# Side-chain swaps in an antibody Fv modelled against a Brevibacterium MGMT family protein

The target was an MGMT family protein from Brevibacterium, possibly one domain of it: MDELRAELVLRAAESVPAGRIAPYGMLGRITGTGARFVGRVMAVYGREVPWWRVTNAKGELPPELLTRAREKWHLEGIPLDPPSARIRRCLADEDELRCRWEPRITDIVGATDPVDAGDRTTTEGGP

The starting binder was an antibody Fv: VH: EVQLVESGGGVVQPGGSLRLSCVASGFTSNARTLNWVRQAPGKGLEWVAFVGKYEKLIYYAESVRGRFTISRDDSKNTVFLQMDSLRPEDTAIYYCAKTRLISKRSPGGYYFAHWGQGTLVTVSS VL: QSALTQPASVSGSPGQSITISCTGTTSDVGGLKYVSWYQQHPGKAPKAIIFDVSKRPSGISNRFSGSKFGNTASLTISGLQAEDEADYYCAAPVGSVSALFGGGTKVTVL

Structure prediction before any mutation:
Amino acid sequence: MDELRAELVLRAAESVPAGRIAPYGMLGRITGTGARFVGRVMAVYGREVPWWRVTNAKGELPPELLTRAREKWHLEGIPLDPPSARIRRCLADEDELRCRWEPRITDIVGATDPVDAGDRTTTEGGP
Amino acid sequence: EVQLVESGGGVVQPGGSLRLSCVASGFTSNARTLNWVRQAPGKGLEWVAFVGKYEKLIYYAESVRGRFTISRDDSKNTVFLQMDSLRPEDTAIYYCAKTRLISKRSPGGYYFAHWGQGTLVTVSS
Amino acid sequence: QSALTQPASVSGSPGQSITISCTGTTSDVGGLKYVSWYQQHPGKAPKAIIFDVSKRPSGISNRFSGSKFGNTASLTISGLQAEDEADYYCAAPVGSVSALFGGGTKVTVL
């Protein structure tokens, strides 16, 4: 497992607001790591984050987590029991989530230095 | 500016213990990932341990597994290395170091962007 | 475990160019994909001078350049100066968060 990229994913999962769901694909796009890697990270490390807010595209979680997830969904007003019925009503906003996430990863991600630009360039891009 | 400051080095006998500290400053968020890298006198660099933000994201070099324990106090932006059952071969300057990702999309792409000044650990009778 | 192999020493005269090699023995050392280079003066901490094979961190002189061919990475120091006299280490990521360092090369300015 790539642990630094796993940190990116876990901090994105932590950024999902209460009452909202982020599918693996959404977090994969935000973090740049892809949906499959997000799923692997959540399976291995997910206990330390609001894991019940991170599902597949259908709003599903592994069966062994469903009892605990339903308790959390009830407390937060997430209507995913049954899972496939209402994911559209509780999806996190992808752009808002990216904005909440970006400040939380600055210790790992920095600007790209313009070493290939030759002499004294100021073309360093954003994030 | 980013700064990493180690402390807690000293002289101990074989079988003894020491606790090193690394204080990080100059990041816009708490420094949540850190490494320990050591250098024996006259020798090269050896990676020792990594700590991430999350409890399961702690890793050790095989040479220290079971004897060293890494932990942190996020309220003080400080990482600790508890070193138990010390051996003469643990004698080294211990650096804390901060990795930076080259790309979010490329697995394993990082480098050690920031280093502290080091703290000397000497294990001898 | 396989290490990254560097020459023990390299020397050059002021104003000349020198090159330090770093050779991996297997693809398990990342195929030198993300090789980085560190300069260490006596009694000082290491400092990153090259990352991602050929990129320089901010503040590093363009006299330092990096390249790779196959399983060998190279650090070139052009316009050699007395302050370049130091130890130089290559490093490559190993799977997770760990890294392998080369054994180091002592650069002497004649």
């Amino acid at each position: 497992m790539d642990e630094l990229r796993a940190e990116l994913v876990l901090r994105a999962a932590e950024s999902v607001p209460a009452g909202r769901i982020a599918p693996y694909g959404m977090l994969g796009r935000i973090t740049g790591t892809g949906a499959r890697f997000v799923g692997r990270v959540m399976a291995v490390y997910g206990r330390e984050v609001p894991w019940w807010r991170v599902t597949n595209a259908k709003g599903e979680l592994p069966p062994e987590l469903l009892t605990r997830a339903r308790e959390k969904w009830h407390l937060e007003g997430i209507p995913l029991d049954p899972p496939s019925a209402r994911i559209r009503r509780c999806l996190a906003d992808e752009d808002e989530l990216r904005c909440r996430w970006e400040p939380r990863i600055t210790d790992i991600v920095g600007a790209t230095d313009p070493v290939d630009a030759g002499d004294r360039t100021t073309t360093e891009g954003g994030p | 500016e980013v700064q990493l400051v180690e402390s807690g080095g000293g002289v101990v006998q074989p079988g003894g213990s020491l606790r090193l500290s690394c204080v990080a400053s100059g990041f816009t968020s708490n420094a949540r990932t850190l490494n320990w890298v050591r250098q024996a006198p006259g020798k090269g660099l050896e990676w020792v341990a990594f700590v991430g933000k999350y409890e399961k994201l702690i890793y050790y070099a095989e040479s220290v597994r079971g004897r060293f324990t890494i932990s942190r106090d996020d309220s003080k932006n400080t990482v600790f290395l508890q070193m138990d059952s010390l051996r003469p071969e643990d004698t080294a300057i211990y650096y804390c170091a901060k990795t930076r990702l080259i790309s979010k999309r490329s697995p394993g792409g990082y480098y050690f962007a920031h280093w502290g000044q080091g703290t000397l650990v000497t294990v001898s009778s | 475990q396989s290490a990254l192999t560097q020459p023990a020493s390299v020397s050059g005269s002021p104003g000349q160019s020198i090159t330090i090699s770093c050779t991996g023995t297997t693809s398990d050392v990342g195929g030198l994909k993300y090789v980085s280079w560190y300069q260490q003066h006596p009694g000082k901490a290491p400092k990153a001078i090259i990352f991602d094979v050929s990129k320089r961190p901010s503040g590093i002189s363009n006299r330092f350049s990096g390249s790779k061919f196959g399983n060998t990475a190279s650090l070139t120091i052009s316009g050699l100066q007395a302050e370049d006299e130091a130890d130089y280490y290559c490093a490559a990521p190993v799977g997770s968060v760990s890294a392998l360092f080369g054994g180091g090369t002592k650069v002497t300015v004649l």

The site combined a helical stretch from Glu3 to Glu14, a patch around Tyr45 and Glu48, and a loop containing Asp107 and Ile108. It mixed acidic side chains with hydrophobic ones such as Leu4.

Binder residues are marked HC (heavy chain) or LC (light chain), and unmarked residues belong to the target. Numbering runs sequentially along each chain. Every structure and outcome here was computed, and none was confirmed by experiment. Each candidate was built on and compared with the best design so far, called the reference.

## 1. HC 107 and LC 97

This candidate changed HC proline 107 to serine and LC valine 97 to proline. HC Pro107 had grazed Asp2 and Arg5, while LC Val97 rested against Glu3.

The calculation favored the pair, which became the reference. LC Pro97 reached both Glu3 and Leu4, HC Ser107 only brushed Arg5, and the shifted pose gave HC Lys104 a salt bridge to Glu102. Proline's rigid ring may have suited the start of the helix, though neither swap was tested alone.

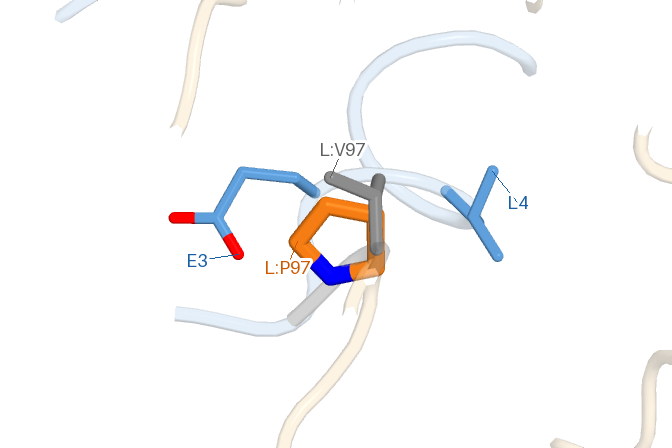
LC valine 97 to proline beside Glu3 and Leu4, with the old side chain gray, the new one orange and target residues blue. Throughout, dashed lines are the polar contacts of just the one model drawn; the description keeps to bonds found in a majority of the models.

## 2. HC 54 and HC 108

Next came HC tyrosine 54 to histidine and HC glycine 108 to serine. HC Tyr54 had packed against Glu7, Leu10, Arg11, Glu14, Glu48 and Val49, hydrogen bonding to Glu14 and the helix backbone. HC Gly108 had no stable contact.

The candidate was strongly disfavored, and no reliable pose emerged. A shorter histidine probably could not reproduce the tyrosine's network, although serine might also have distorted CDR-H3.

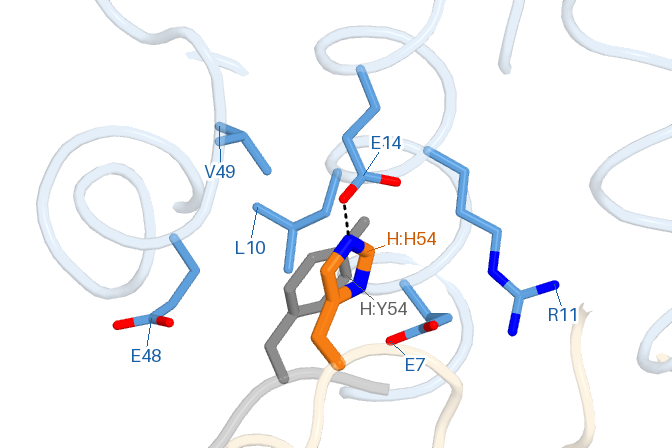
HC tyrosine 54 to histidine among Glu7, Leu10, Arg11, Glu14, Glu48 and Val49.

## 3. LC 51 and LC 58

The swaps were LC phenylalanine 51 to methionine, in the framework, and LC serine 58 to glycine, in CDR-L2. Neither original residue consistently touched the target.

The calculation was essentially indifferent, so the reference stayed. LC Met51 met Pro114, and HC Tyr59 gained hydrogen bonds to Glu3 and Tyr45 as the pose moved. Additional contacts did not guarantee a better result.

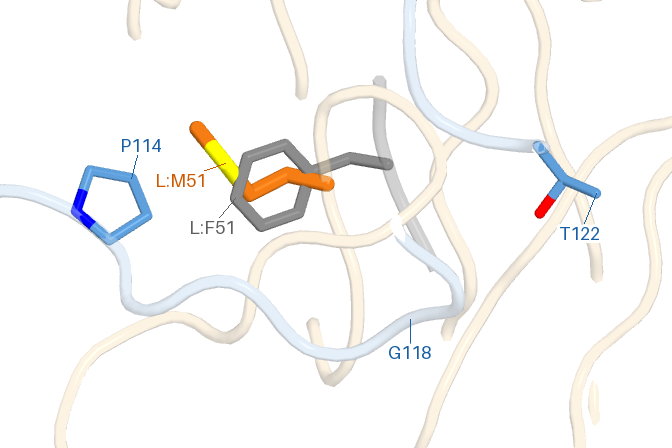
LC phenylalanine 51 to methionine, shown with Pro114, Gly118 and Thr122.

## 4. LC 58 and LC 97

This candidate combined LC serine 58 to alanine with LC proline 97 to alanine. The serine had no lasting contact, and the proline lay against Glu3 and Leu4.

It was disfavored by the calculation. LC Ala97 merely skimmed Leu4, and neighboring LC Ser96 lost its hydrogen bonds to Asp2 and the Leu4 backbone. The proline may have held that part of CDR-L3 in position.

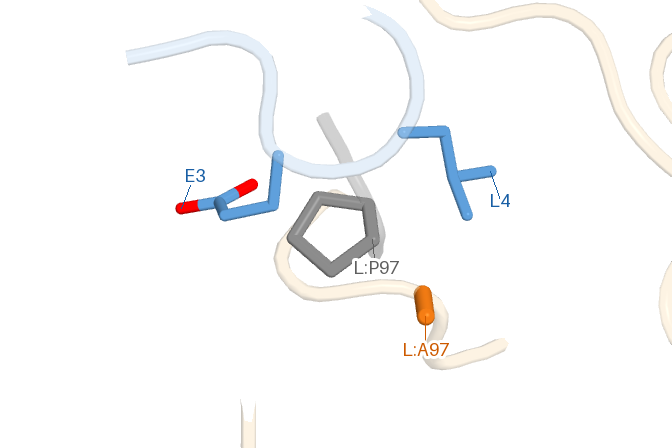
LC proline 97 to alanine beside Glu3 and Leu4.

## 5. HC 29 and HC 110

Here HC serine 29 to glycine accompanied HC tyrosine 110 to leucine. HC Ser29 had lightly touched Pro103, Thr106 and Asp107, and HC Tyr110 had packed against Leu4.

The calculation strongly disfavored the pair and could not place the binder with confidence. Losing the aromatic surface over Leu4 was one plausible cause, and a looser CDR-H1 was another.

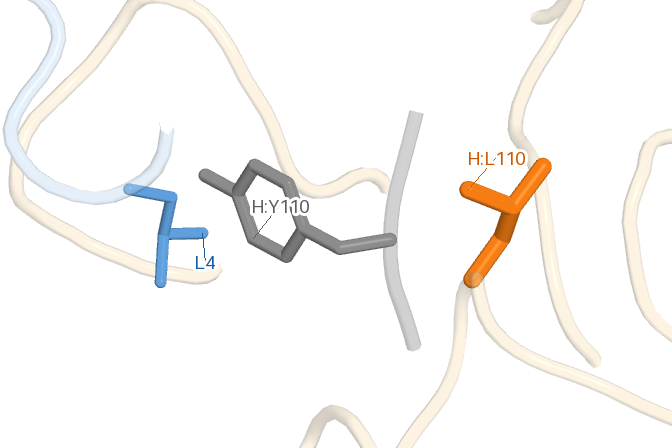
HC tyrosine 110 to leucine near Leu4, laid onto the earlier design's pose.

## 6. LC 58 and LC 97

LC serine 58 to leucine was paired with LC proline 97 to alanine. As before, only the proline had engaged the target, at Glu3 and Leu4.

This version was disfavored too. LC Leu58 found no steady partner, LC Ala97 only grazed Glu3, and LC Ser96 again lost Asp2. Similar losses with two different residues at LC 58 pointed to the proline's removal as the likelier cause.

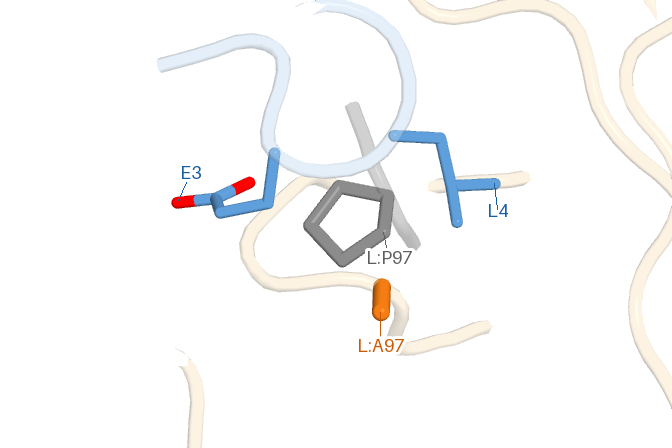
LC proline 97 to alanine, drawn with Glu3 and Leu4.

## 7. HC 33 and HC 50

The candidate carried HC threonine 33 to glutamate and HC phenylalanine 50 to leucine. HC Thr33 had sat against Glu7 and Ile108, and HC Phe50 against Leu4.

It was heavily disfavored, leaving no trustworthy pose. Glutamate could have been repelled by Glu7, while leucine may have covered Leu4 less fully than the aromatic ring.

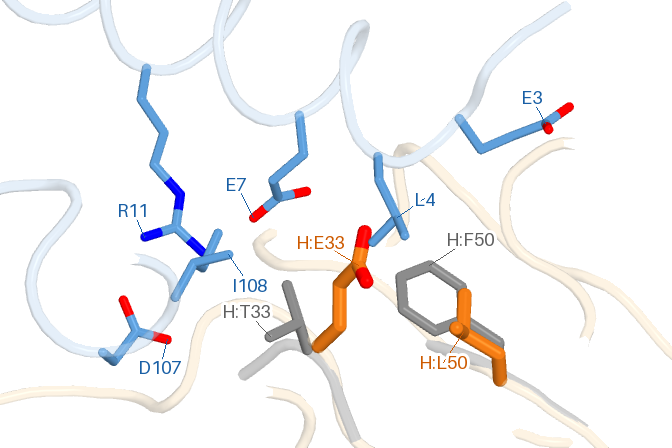
HC threonine 33 to glutamate and HC phenylalanine 50 to leucine near Leu4, Glu7 and Ile108, laid onto the earlier design's pose.

## 8. HC 100 and HC 105

Both swaps lay in CDR-H3: HC arginine 100 to glutamine and HC arginine 105 to lysine. The first arginine had brushed Thr106 and Ile108 through Gly110, while the second had no steady contact.

The pair was favored by the calculation and became the reference. HC Gln100 hydrogen bonded to the Ile108 backbone, and HC Lys105 stayed unengaged. The pose shifted, costing HC Lys98 its salt bridge to Asp107. A shorter, neutral amide may have fitted the target loop better, but its contribution was not isolated.

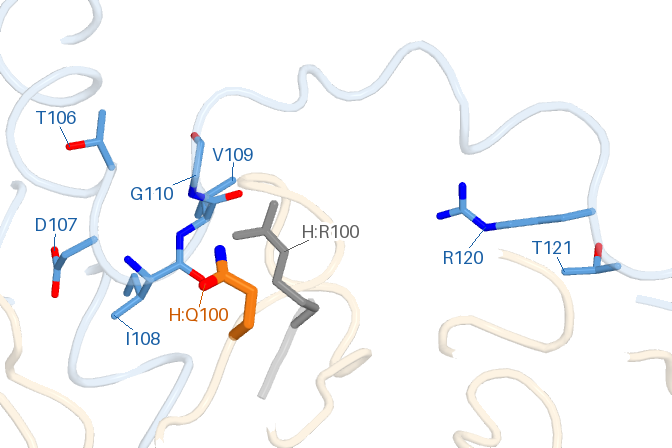
HC arginine 100 to glutamine beside the target loop from Thr106 to Gly110.

## 9. HC 104 and LC 97

This candidate changed HC lysine 104 to phenylalanine and LC proline 97 to valine. The lysine had touched Val109 and formed a salt bridge with Glu102, and the proline had covered Glu3 and Leu4.

The calculation disfavored the result. HC Phe104 packed against Leu8, Thr31 and Trp101, while LC Val97 kept only Leu4. The new hydrophobic contacts apparently did not offset losing both the charge pair and the proline.

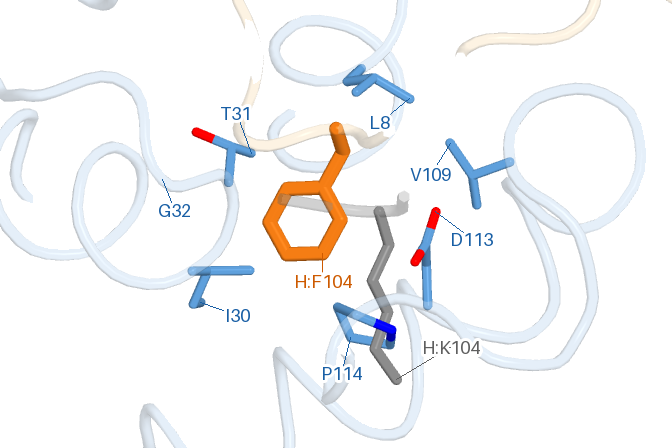
HC lysine 104 to phenylalanine, shown with Leu8, Thr31 and Val109.

## 10. HC 50 and LC 55

The swaps were HC phenylalanine 50 to lysine and LC lysine 55 to tyrosine. HC Phe50 had contacted Glu3 and Leu4, and LC Lys55 had leaned on Asp116.

Strongly disfavored by the calculation, this candidate yielded no dependable pose. Burying a charge beside Leu4 could have been costly, as could removing one near Asp116.

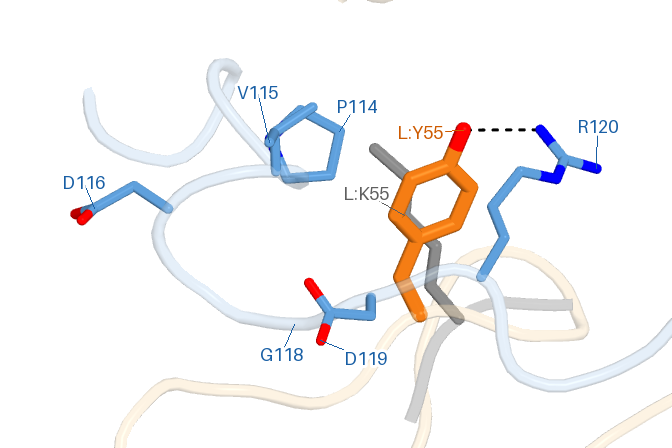
LC lysine 55 to tyrosine near Pro114, Val115 and Asp116.

## 11. HC 50 and LC 53

HC phenylalanine 50 to methionine came with LC valine 53 to lysine. The phenylalanine had packed against Glu3 and Leu4, whereas the valine had no regular target contact.

Again the calculation strongly disfavored the candidate, and its pose was uncertain. Leucine, lysine and methionine at HC 50 had now all accompanied this result. That suggested the aromatic ring mattered, although each came with a second swap.

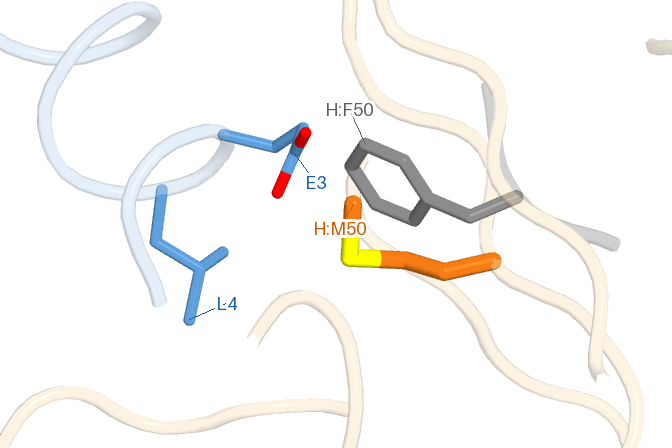
HC phenylalanine 50 to methionine near Glu3 and Leu4, laid onto the earlier design's pose.

## 12. HC 32

The only swap was HC arginine 32 to tyrosine, in CDR-H1. The arginine had made glancing contact with Glu7, Arg11 and Asp107.

The calculation favored it, making this the reference. HC Tyr32 only skimmed Arg11 and Asp107, while a shift in pose brought HC Lys104 against Ile105. Removing a positive charge near Arg11 may have helped, but these sparse contacts did not clearly explain the gain.

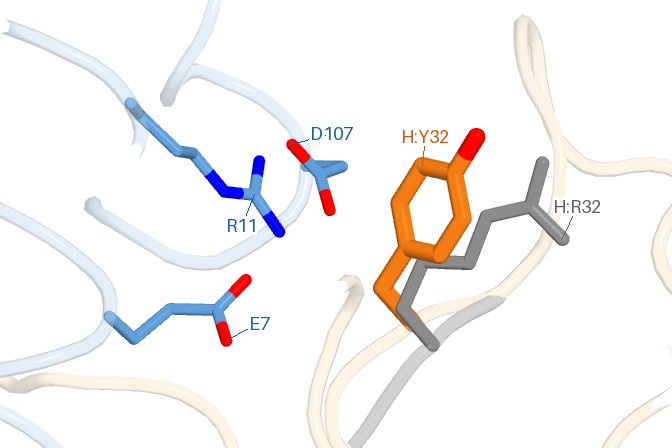
HC arginine 32 to tyrosine beside Glu7, Arg11 and Asp107.

## 13. HC 59 and LC 54

This candidate joined HC tyrosine 59 to glycine with LC serine 54 to proline. HC Tyr59 had rested on Glu3, and LC Ser54 had no stable contact.

It was disfavored by the calculation. HC Gly59 no longer reached Glu3, HC Leu57 lost Ala6, and LC Pro54 just brushed Thr122. Thinner packing along the helix was a likely cause, though proline may also have strained CDR-L2.

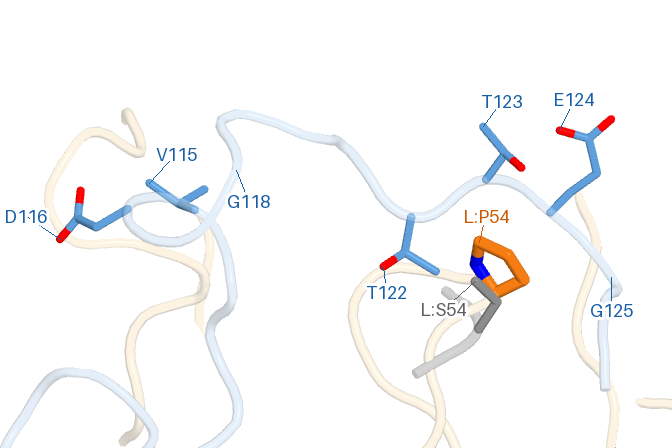
LC serine 54 to proline, shown with Asp116, Gly118 and Thr122.

## 14. HC 56 and HC 104

The swaps were HC lysine 56 to asparagine and HC lysine 104 to phenylalanine. HC Lys56 had packed against Glu48 and hydrogen bonded to it through its own backbone. HC Lys104 had touched Trp101, Ile105 and Val109 and paired with Glu102.

The calculation strongly disfavored this combination. HC Asn56 lay against Tyr45 instead, HC Phe104 again met Leu8, Thr31 and Trp101, and HC Tyr54 lost its hydrogen bond to the Leu10 backbone. Removing two lysines from beside glutamates probably weakened the charge match.

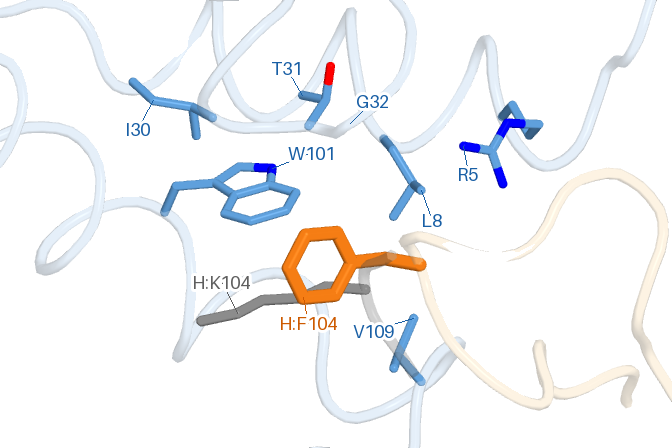
HC lysine 104 to phenylalanine, shown with Leu8, Thr31, Trp101 and Val109.

## What the predictions favor against this target

Candidate 12 was the best design overall: VH: EVQLVESGGGVVQPGGSLRLSCVASGFTSNAYTLNWVRQAPGKGLEWVAFVGKYEKLIYYAESVRGRFTISRDDSKNTVFLQMDSLRPEDTAIYYCAKTQLISKKSSGGYYFAHWGQGTLVTVSS VL: QSALTQPASVSGSPGQSITISCTGTTSDVGGLKYVSWYQQHPGKAPKAIIFDVSKRPSGISNRFSGSKFGNTASLTISGLQAEDEADYYCAAPVGSPSALFGGGTKVTVL

It carried HC Tyr32, HC Gln100, HC Lys105, HC Ser107 and LC Pro97. The calculation strongly favored it over the start and modelled its interface with confidence.

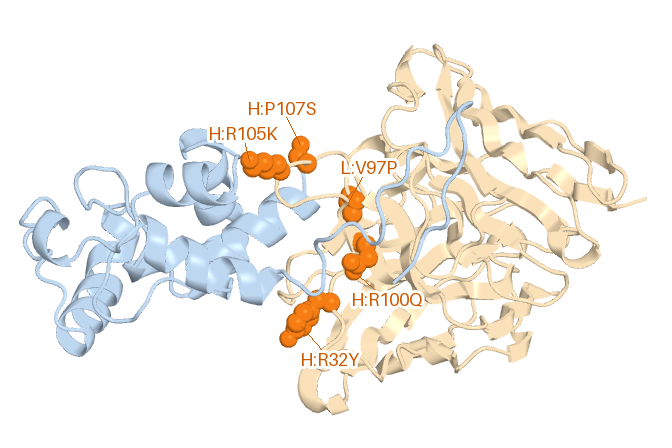
The whole final complex, with the target pale blue, the binder pale orange and side chains that differ from the start as orange spheres.

The predictions favored hydrophobic cover over Leu4, supplied by aromatic HC Phe50 and HC Tyr110, along with HC Leu101 and LC Pro97. Beside that proline, LC Ser96 hydrogen bonded to Asp2. Along the helix, the preferred design kept HC Tyr59 on Glu3 and HC Tyr54, a large ring able to hydrogen bond, among Leu10, Arg11, Glu14 and Glu48.

Lysines appeared to suit the surrounding glutamates: HC Lys53 at Glu14, HC Lys56 at Glu48 and HC Lys104 at Glu102. Positive charge was not preferred everywhere, since neutral residues replaced lightly engaged arginines at HC 32 and HC 100. The loop around Ile108 was held by small, uncharged HC Thr33, by HC Gln100, and by packing and backbone hydrogen bonds from HC Leu101.

Most swaps came in pairs, so individual assignments remained inferences. With that limit, the predictions argued against shrinking the contacting aromatics, replacing LC Pro97, placing an acid beside Glu7, or trading the Glu102 salt bridge for hydrophobic bulk.